# Fitting a helical minibinder to a bacterial phosphatase domain

An exposed valine on the target's C-terminal helix sat at the centre of this site, with leucines to one side, glutamates to the other and a glycine-rich loop nearby. The target was a bacterial phosphotyrosine protein phosphatase I domain-containing protein, and a 94-residue minibinder lay against it using its second and third helices.

Target sequence: MPHRVLILCTGNCVRSQMAEGLLRRLGGSGYEVHSAGSRPNGFVSPLAIEAMGKVGIDISGHRSKSVAEFEGQKFDTVITVCDSAAEECPAFPGAQRIHWSIWDPGNATGSQEEKLAAFCRVREELASRLRQFLADRVLAEEAATKKP

Starting binder: NDEERDKVLRKLRKRFEKIAEKIAKEGIKNFSKEVKEELKEELMEIYEELRKDFLKKFRNGELDDELFSAFMDLKHEVRKVLREIREELEKEEN

Folding the sequences together gives this model.
């Protein structure tokens, strides 16, 4: 059975969407990844789509979704990527809870190029944290299991 | 280096795919106990090579994203098939 991960932010248009694409890519077939928002904006940010495209991940078909769609489902891990989502989203009993306070690149100012660069920097911060998450899980599996 | 690790992963993937193809054609239940044991031993060798060659670099973040993903996929698939073979061998002992 795959490890089921739910990634949450407020709008489900930037940070959680980029994290969903990254985790799905990095974790592979052993991971089932979803994202949602406490107050979804109803779209995926074009700058998030562009930033992800630069690393070969197409999120243009992703949907901005309410966390309500996932209530009652079981998840193995729930990751909140903004403080508001950590406060507003329902509990998912039994899930490992992880919180990352990720800056909202939607707040970036400047030229379109400068805004895109901010999205790319947040993408890289998310990727770094997701690699660490996966590494920690692999190490925990090896410590708990003598043989596969 | 990453290029050398990529070659090792592809070689391990190819070895695994041979086993997966054999299982898909015949089904685990249709193998003799002796064949199941041989497949188990080969899968354990693949897993151990994955463990020795990649776990430290994986843990330290020293793999690029393609190698990271390929390692995660192969590790998961090998563990899954090993579990299935072991379960079938345990049924035959009862």
């Amino acid at each position: 059975m795959p490890h089921r991960v739910l990634i949450l932010c407020t709008g489900n248009c930037v940070r959680s969407q980029m994290a969903e694409g990254l985790l799905r890519r990095l974790g592979g077939s052993g991971y089932e990844v979803h994202s949602a928002g406490s107050r979804p904006n109803g779209f995926v940010s074009p700058l998030a789509i562009e930033a992800m495209g630069k690393v070969g991940i197409d999120i243009s078909g992703h949907r901005s979704k309410s966390v309500a769609e996932f209530e009652g489902q079981k998840f193995d891990t729930v990751i909140t990527v903004c403080d508001s989502a950590a406060e507003e989203c329902p509990a998912f009993p039994g899930a490992q809870r992880i919180h990352w306070s990720i800056w909202d690149p939607g707040n970036a100012t400047g030229s379109q190029e400068e805004k895109l660069a901010a999205f790319c920097r947040v993408r890289e911060e998310l990727a770094s944290r997701l690699r660490q998450f996966l590494a920690d899980r692999v190490l925990a599996e090896e410590a708990a299991t003598k043989k596969p | 280096n990453d290029e050398e690790r990529d070659k090792v992963l592809r070689k391990l993937r190819k070895r695994f795919e041979k086993i997966a193809e054999k299982i898909a054609k015949e089904g685990i239940k249709n193998f003799s106990k002796e064949v199941k044991e041989e497949l188990k031993e080969e899968l354990m060798e693949i897993y151990e090579e994955l463990r020795k060659d990649f776990l430290k670099k994986f843990r330290n973040g020293e793999l690029d994203d393609e190698l990271f993903s390929a390692f995660m996929d192969l590790k998961h698939e090998v563990r899954k098939v090993l579990r299935e073979i072991r379960e079938e061998l345990e049924k035959e002992e009862n």

Every structure and every effect on binding below was a computational prediction, with nothing measured. Each variant was built on the best design so far, called the parent sequence.

## The acidic helix end and the glycine-rich loop

Tyr47Arg replaced a tyrosine on binder helix 2 that hydrogen-bonded to target Glu142 and rested against it and Pro148. According to the structural model, the edit left binding unaffected. The arginine found no steady partner, but binder Arg79 gained a salt bridge to target Glu141, which may have compensated. Tyr47 stayed.

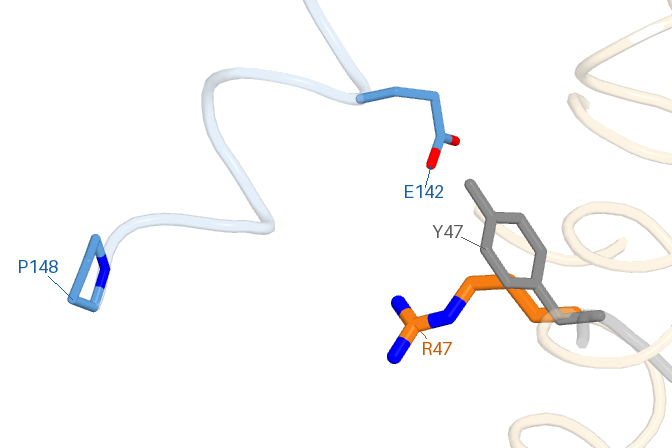
Tyr47Arg near target Glu142 and Pro148, with the old side chain gray, the new one orange and target residues blue. These views use one predicted model apiece and draw its polar contacts as dashes; the text goes by what most predictions agree on, which may be fewer bonds.

Asp73Glu lengthened a helix 3 side chain that hydrogen-bonded to the backbone and side chain of target Ser29. The predicted effect on affinity was strongly beneficial, and this variant became the parent sequence. Glutamate kept those bonds while the binder shifted: its Tyr47 now reached target Glu141 and Thr145, and its Arg51 settled against the central valine, Val138. The extra methylene probably let the binder hold the loop while seating helix 2 more comfortably.

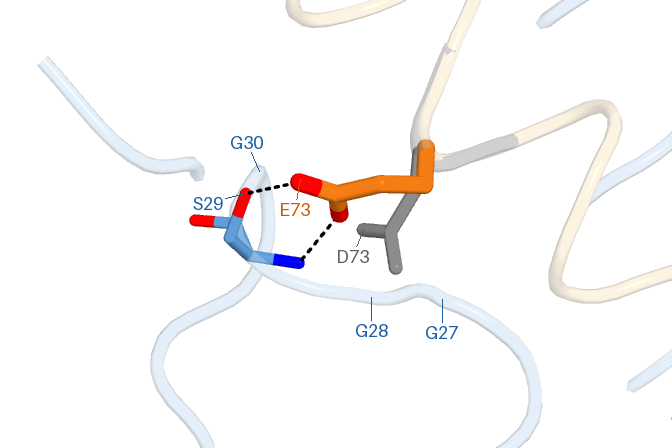
Asp73Glu beside the target stretch from Gly27 to Gly30.

Ser69Ala removed a helix 3 hydroxyl that bonded to the backbone of target Arg25. The binder bearing it was predicted to perform like the parent sequence, so it was not kept. Alanine only grazed target Arg25 and Leu26, suggesting that the hydrogen bond was dispensable.

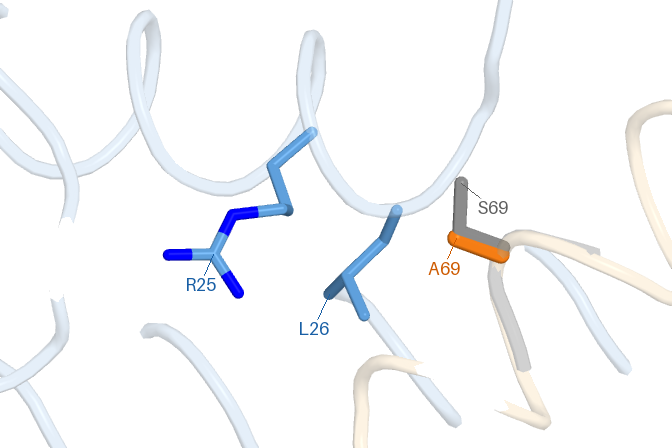
Ser69Ala beside target Arg25 and Leu26.

Tyr47Leu changed the tyrosine in its new setting, where it bonded to target Glu141 and leaned on Thr145. Against the parent sequence, modelled binding was much weaker, and the edit was dropped. Leucine made no steady contact, and binder Arg51 and Phe54 lost their packing against target Val138. The shifted arrangement may have relied on tyrosine's reach more than the original did, although arginine and leucine are hardly equivalent tests.

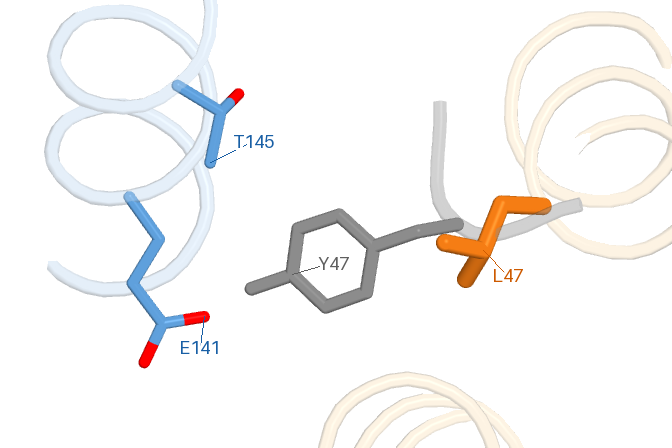
Tyr47Leu with target Glu141 and Thr145.

## The hydrophobic face around target Val138

Met44Ala and Lys75Ile came together. The methionine, on helix 2, had brushed target Thr145, while the lysine, on helix 3, covered Val138 and formed a salt bridge with Glu141. The model indicated no change in binding, and neither edit was retained. Ala44 skimmed target Ala143, and Ile75 still covered Val138, so the lysine's hydrocarbon stem may have mattered more than its charge.

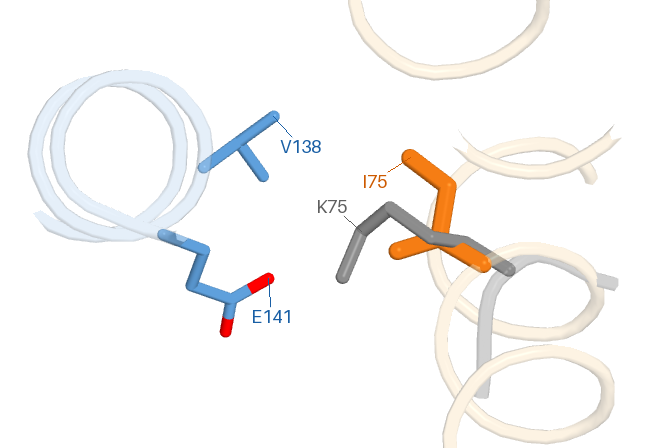
Lys75Ile with target Val138 and Glu141.

Leu55Phe and Ser69Ile enlarged a helix 2 leucine lying against target Val138 and Leu139, and the serine bonded to target Arg25. The expected effect on affinity was severely detrimental, and the pair was discarded. The binder moved, leaving Phe55 against target Glu142 and Ile69 against Arg25 and Leu26, while its Tyr47 swung back to target Glu142 and Pro148. Added bulk at either position could have unseated it.

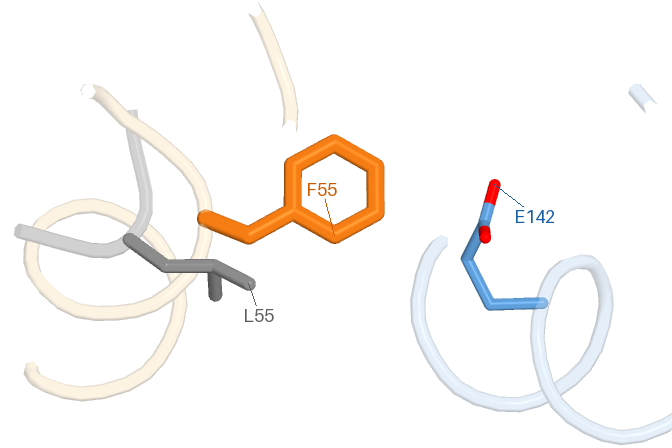
Leu55Phe near target Glu142, with the old binder laid onto the new pose.

Leu55Phe alone isolated the change to that leucine over target Val138 and Leu139. This variant underperformed the parent sequence in the prediction and was also dropped. The ring kept those neighbours and reached target Glu142, but binder Arg51 came off Val138. Phenylalanine probably crowded this seam, and the larger loss with the pair suggested that Ser69Ile had added to the damage.

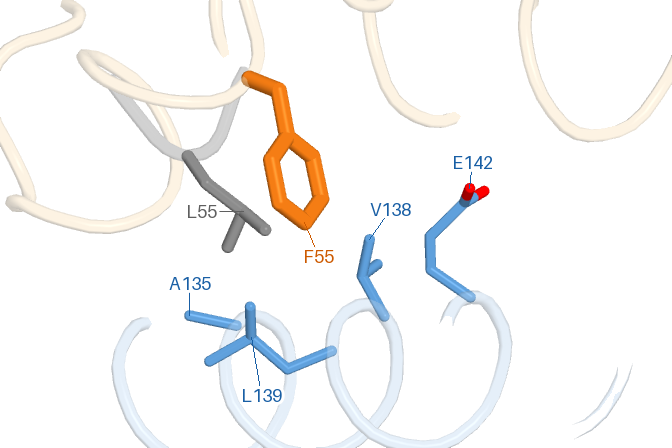
Leu55Phe among target Ala135, Val138, Leu139 and Glu142.

Leu55Ala and Glu73Phe shrank the same leucine and replaced the glutamate holding target Ser29. Computed binding was far weaker than for the parent sequence, which stayed in place. Ala55 retained target Leu139 but lost Val138, and Phe73, whose ring cannot make those hydrogen bonds, had no steady partner. Either loss could have been responsible.

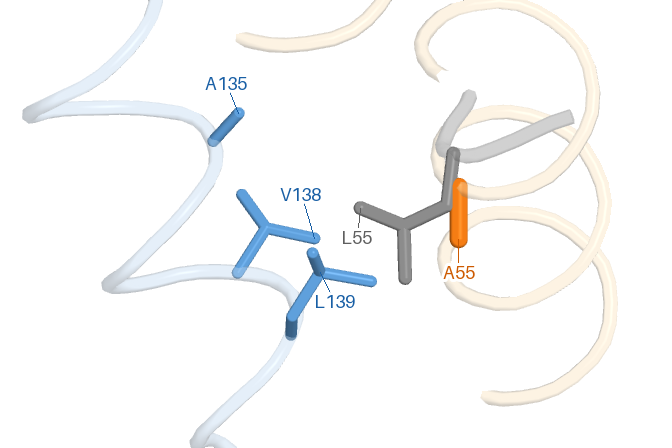
Leu55Ala with target Ala135, Val138 and Leu139.

Phe58His and Ser69His replaced a helix 2 ring lying across target Arg131, Gln132 and Ala135, and the serine at target Arg25. In the model, binding was unaffected, and the edits were not carried forward. His58 stayed against Arg131 and Ala135 and hydrogen-bonded to Gln132, while His69 preserved the backbone bond. Being both flat and polar, histidine apparently could fill either role.

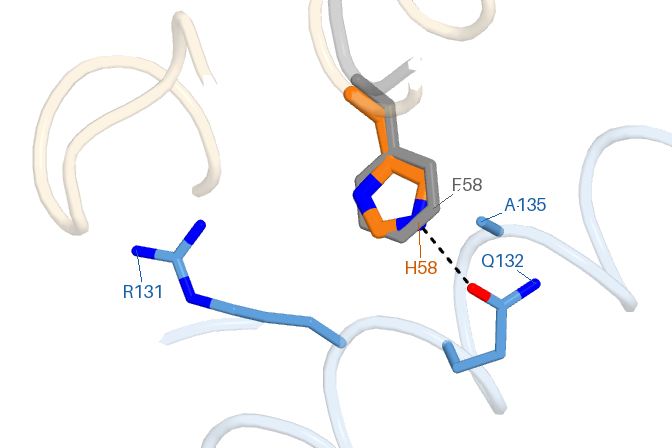
Phe58His against target Arg131, Gln132 and Ala135.

Arg51Val was paired with Arg83Leu. Arg51, on helix 2, had bonded to the backbone of target Val138 and Leu139 and lain against Val138 and Glu142; Arg83, on helix 3, had no steady contact. The predicted effect on affinity was beneficial, making this the new parent sequence. Val51 kept the packing without the hydrogen bonds, and Leu83 remained out of contact. Binder Met44 now met target Thr145 and Lys146, and binder Tyr47 gained a bond to the Glu142 backbone. A compact valine may have let helix 2 nestle closer, but neither edit was tested alone.

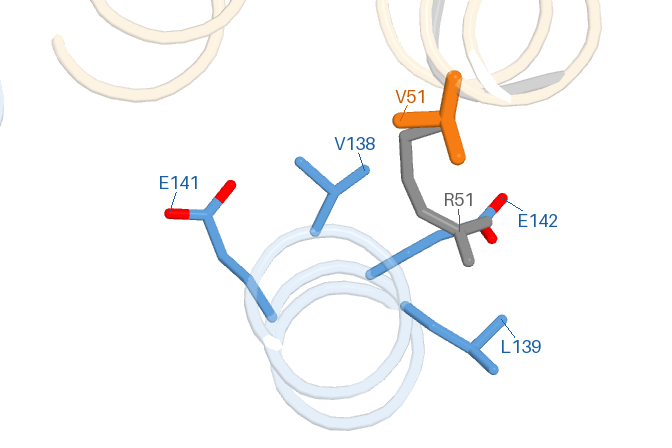
Arg51Val with target Val138, Leu139, Glu141 and Glu142.

## Charged rims and outer surfaces

Glu48Gly removed a helix 2 carboxylate close to target Glu142, and Glu66Asp shortened one on helix 3 that had no steady partner. The binder bearing both was expected to match the parent sequence and was set aside. Gly48 and Asp66 made only glancing contact with target Glu142 and Arg25, respectively. Any relief of charge repulsion may have been offset by glycine's poor helix propensity or by the lost salt bridge from binder Asp65 to target Arg25.

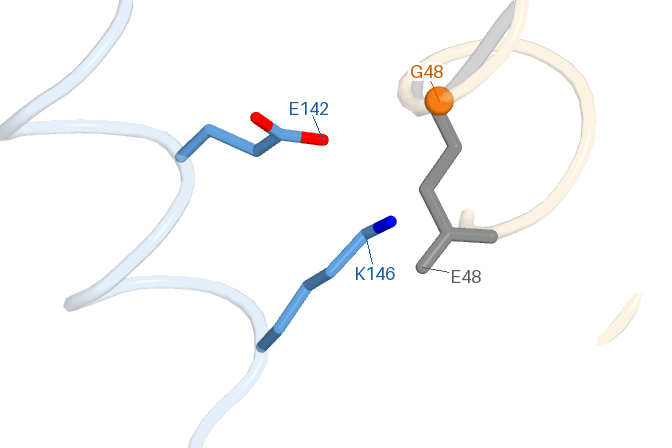
Glu48Gly near target Glu142 and Lys146.

Lys75Leu revisited the lysine spanning target Val138 and Glu141. Compared with the parent sequence, predicted binding was equivalent, so lysine stayed. Like isoleucine earlier, leucine kept the Val138 contact and gave up the salt bridge, again implying that the charge was optional.

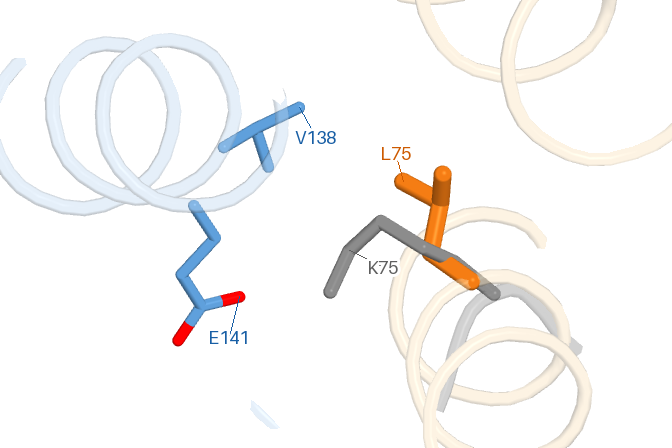
Lys75Leu with target Val138 and Glu141.

Lys25Arg altered a residue on binder helix 1 with no steady target contact. According to the model, binding did not change, and the edit was not kept. Arginine also stayed clear of the target, as one would expect of a conservative swap away from the interface.

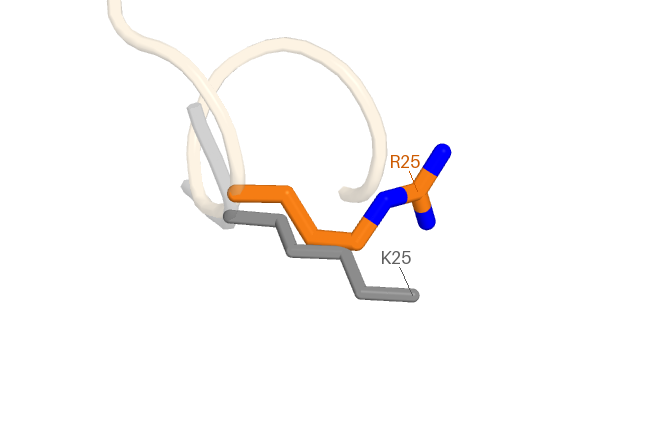
Lys25Arg on the binder, with no target residue close enough to draw.

Glu34Lys, on helix 2, and Glu66Asp changed glutamates that lacked steady target partners. No effect on affinity was expected from the model, and the parent sequence stood. Lys34 remained out of contact, whereas Asp66 formed a salt bridge with target Arg25. Ion pairs at a rim compete with water, which may explain why this one brought no gain.

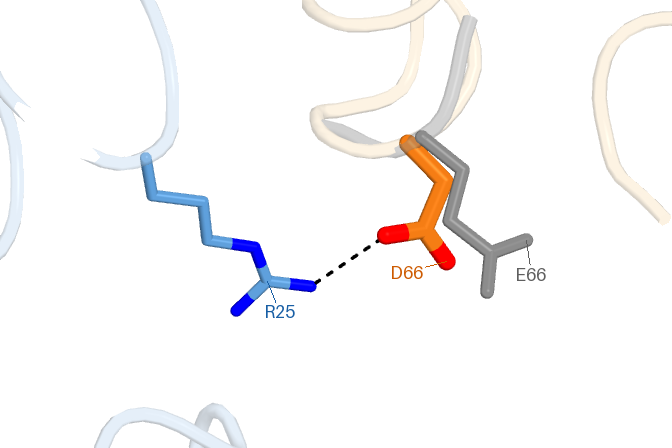
Glu66Asp beside target Arg25.

## Binder helix 3 along the target loop

Asp2Ser changed a non-contacting residue near the binder's N terminus, and Met72Val shortened a side chain touching target Gly27, Tyr31, Leu134 and Val138. This variant performed like the parent sequence in the prediction and was not adopted. Ser2 stayed away from the target, and Val72 reached only Gly27. The contacts did not explain why losing so much packing was tolerated.

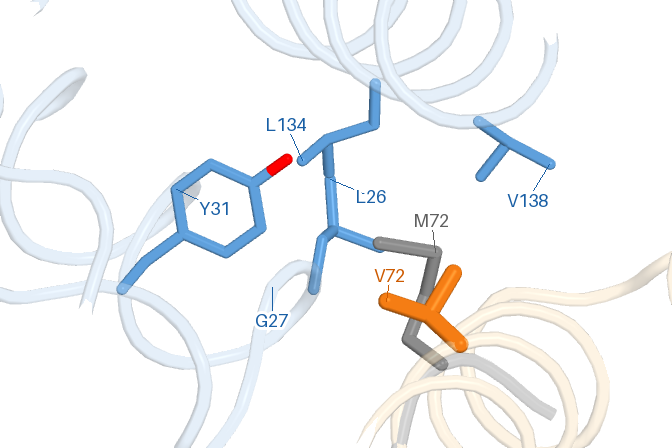
Met72Val among target Leu26, Gly27, Tyr31, Leu134 and Val138.

Ser69Ala again removed the hydroxyl bonded to target Arg25, this time alongside Glu77Gln, at a helix 3 position without steady contact. Modelled binding was equivalent to that of the parent sequence, and neither edit was kept. Ala69 lightly touched target Arg25 and Leu26, and Gln77 brushed Ser29, probably too little to matter.

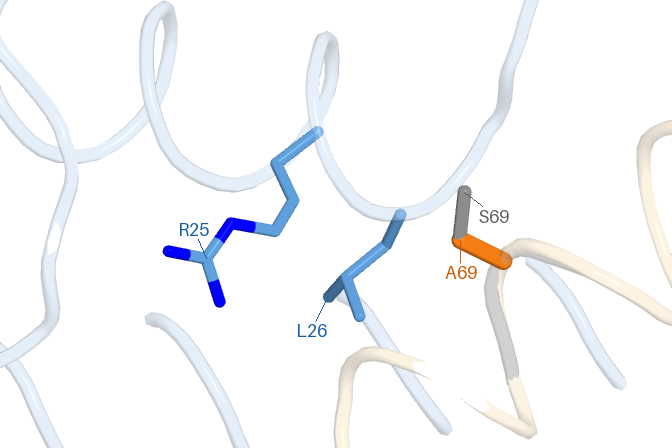
Ser69Ala with target Arg25 and Leu26.

## The whole interface

The best design carried Asp73Glu, Arg51Val and Arg83Leu. It was predicted to bind far better than the starting binder, with a confidently modelled interface.

Best design: NDEERDKVLRKLRKRFEKIAEKIAKEGIKNFSKEVKEELKEELMEIYEELVKDFLKKFRNGELDDELFSAFMELKHEVRKVLLEIREELEKEEN

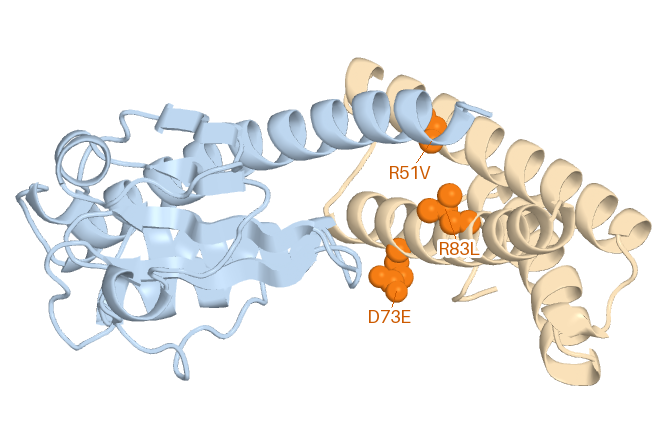
The whole complex, with the target pale blue, the binder pale orange and side chains that differ from the start as orange spheres.

The predictions favored a binder that covered the hydrophobic face around target Val138 and held a polar anchor on each side. One anchor was binder Glu73, much preferred to aspartate at target Ser29. The other was binder Tyr47, reaching target Glu141, Glu142 and Thr145. Between them, the favored side chains were modest aliphatics: leucine at 55 and, tested only together with Leu83, valine at 51. Binder Phe54, Phe68 and Asp65 also lined the interface but were never edited.

There was more freedom elsewhere on the binder. Position 75 accepted lysine, leucine or isoleucine, 58 accepted histidine, 72 accepted valine, and 69 accepted alanine or histidine. Adjusting rim salt bridges brought no predicted gain. The changes to avoid were leucine at 47 and phenylalanine at 55, especially with isoleucine at 69, as well as shrinking Leu55 while giving up the hydrogen bonds from position 73.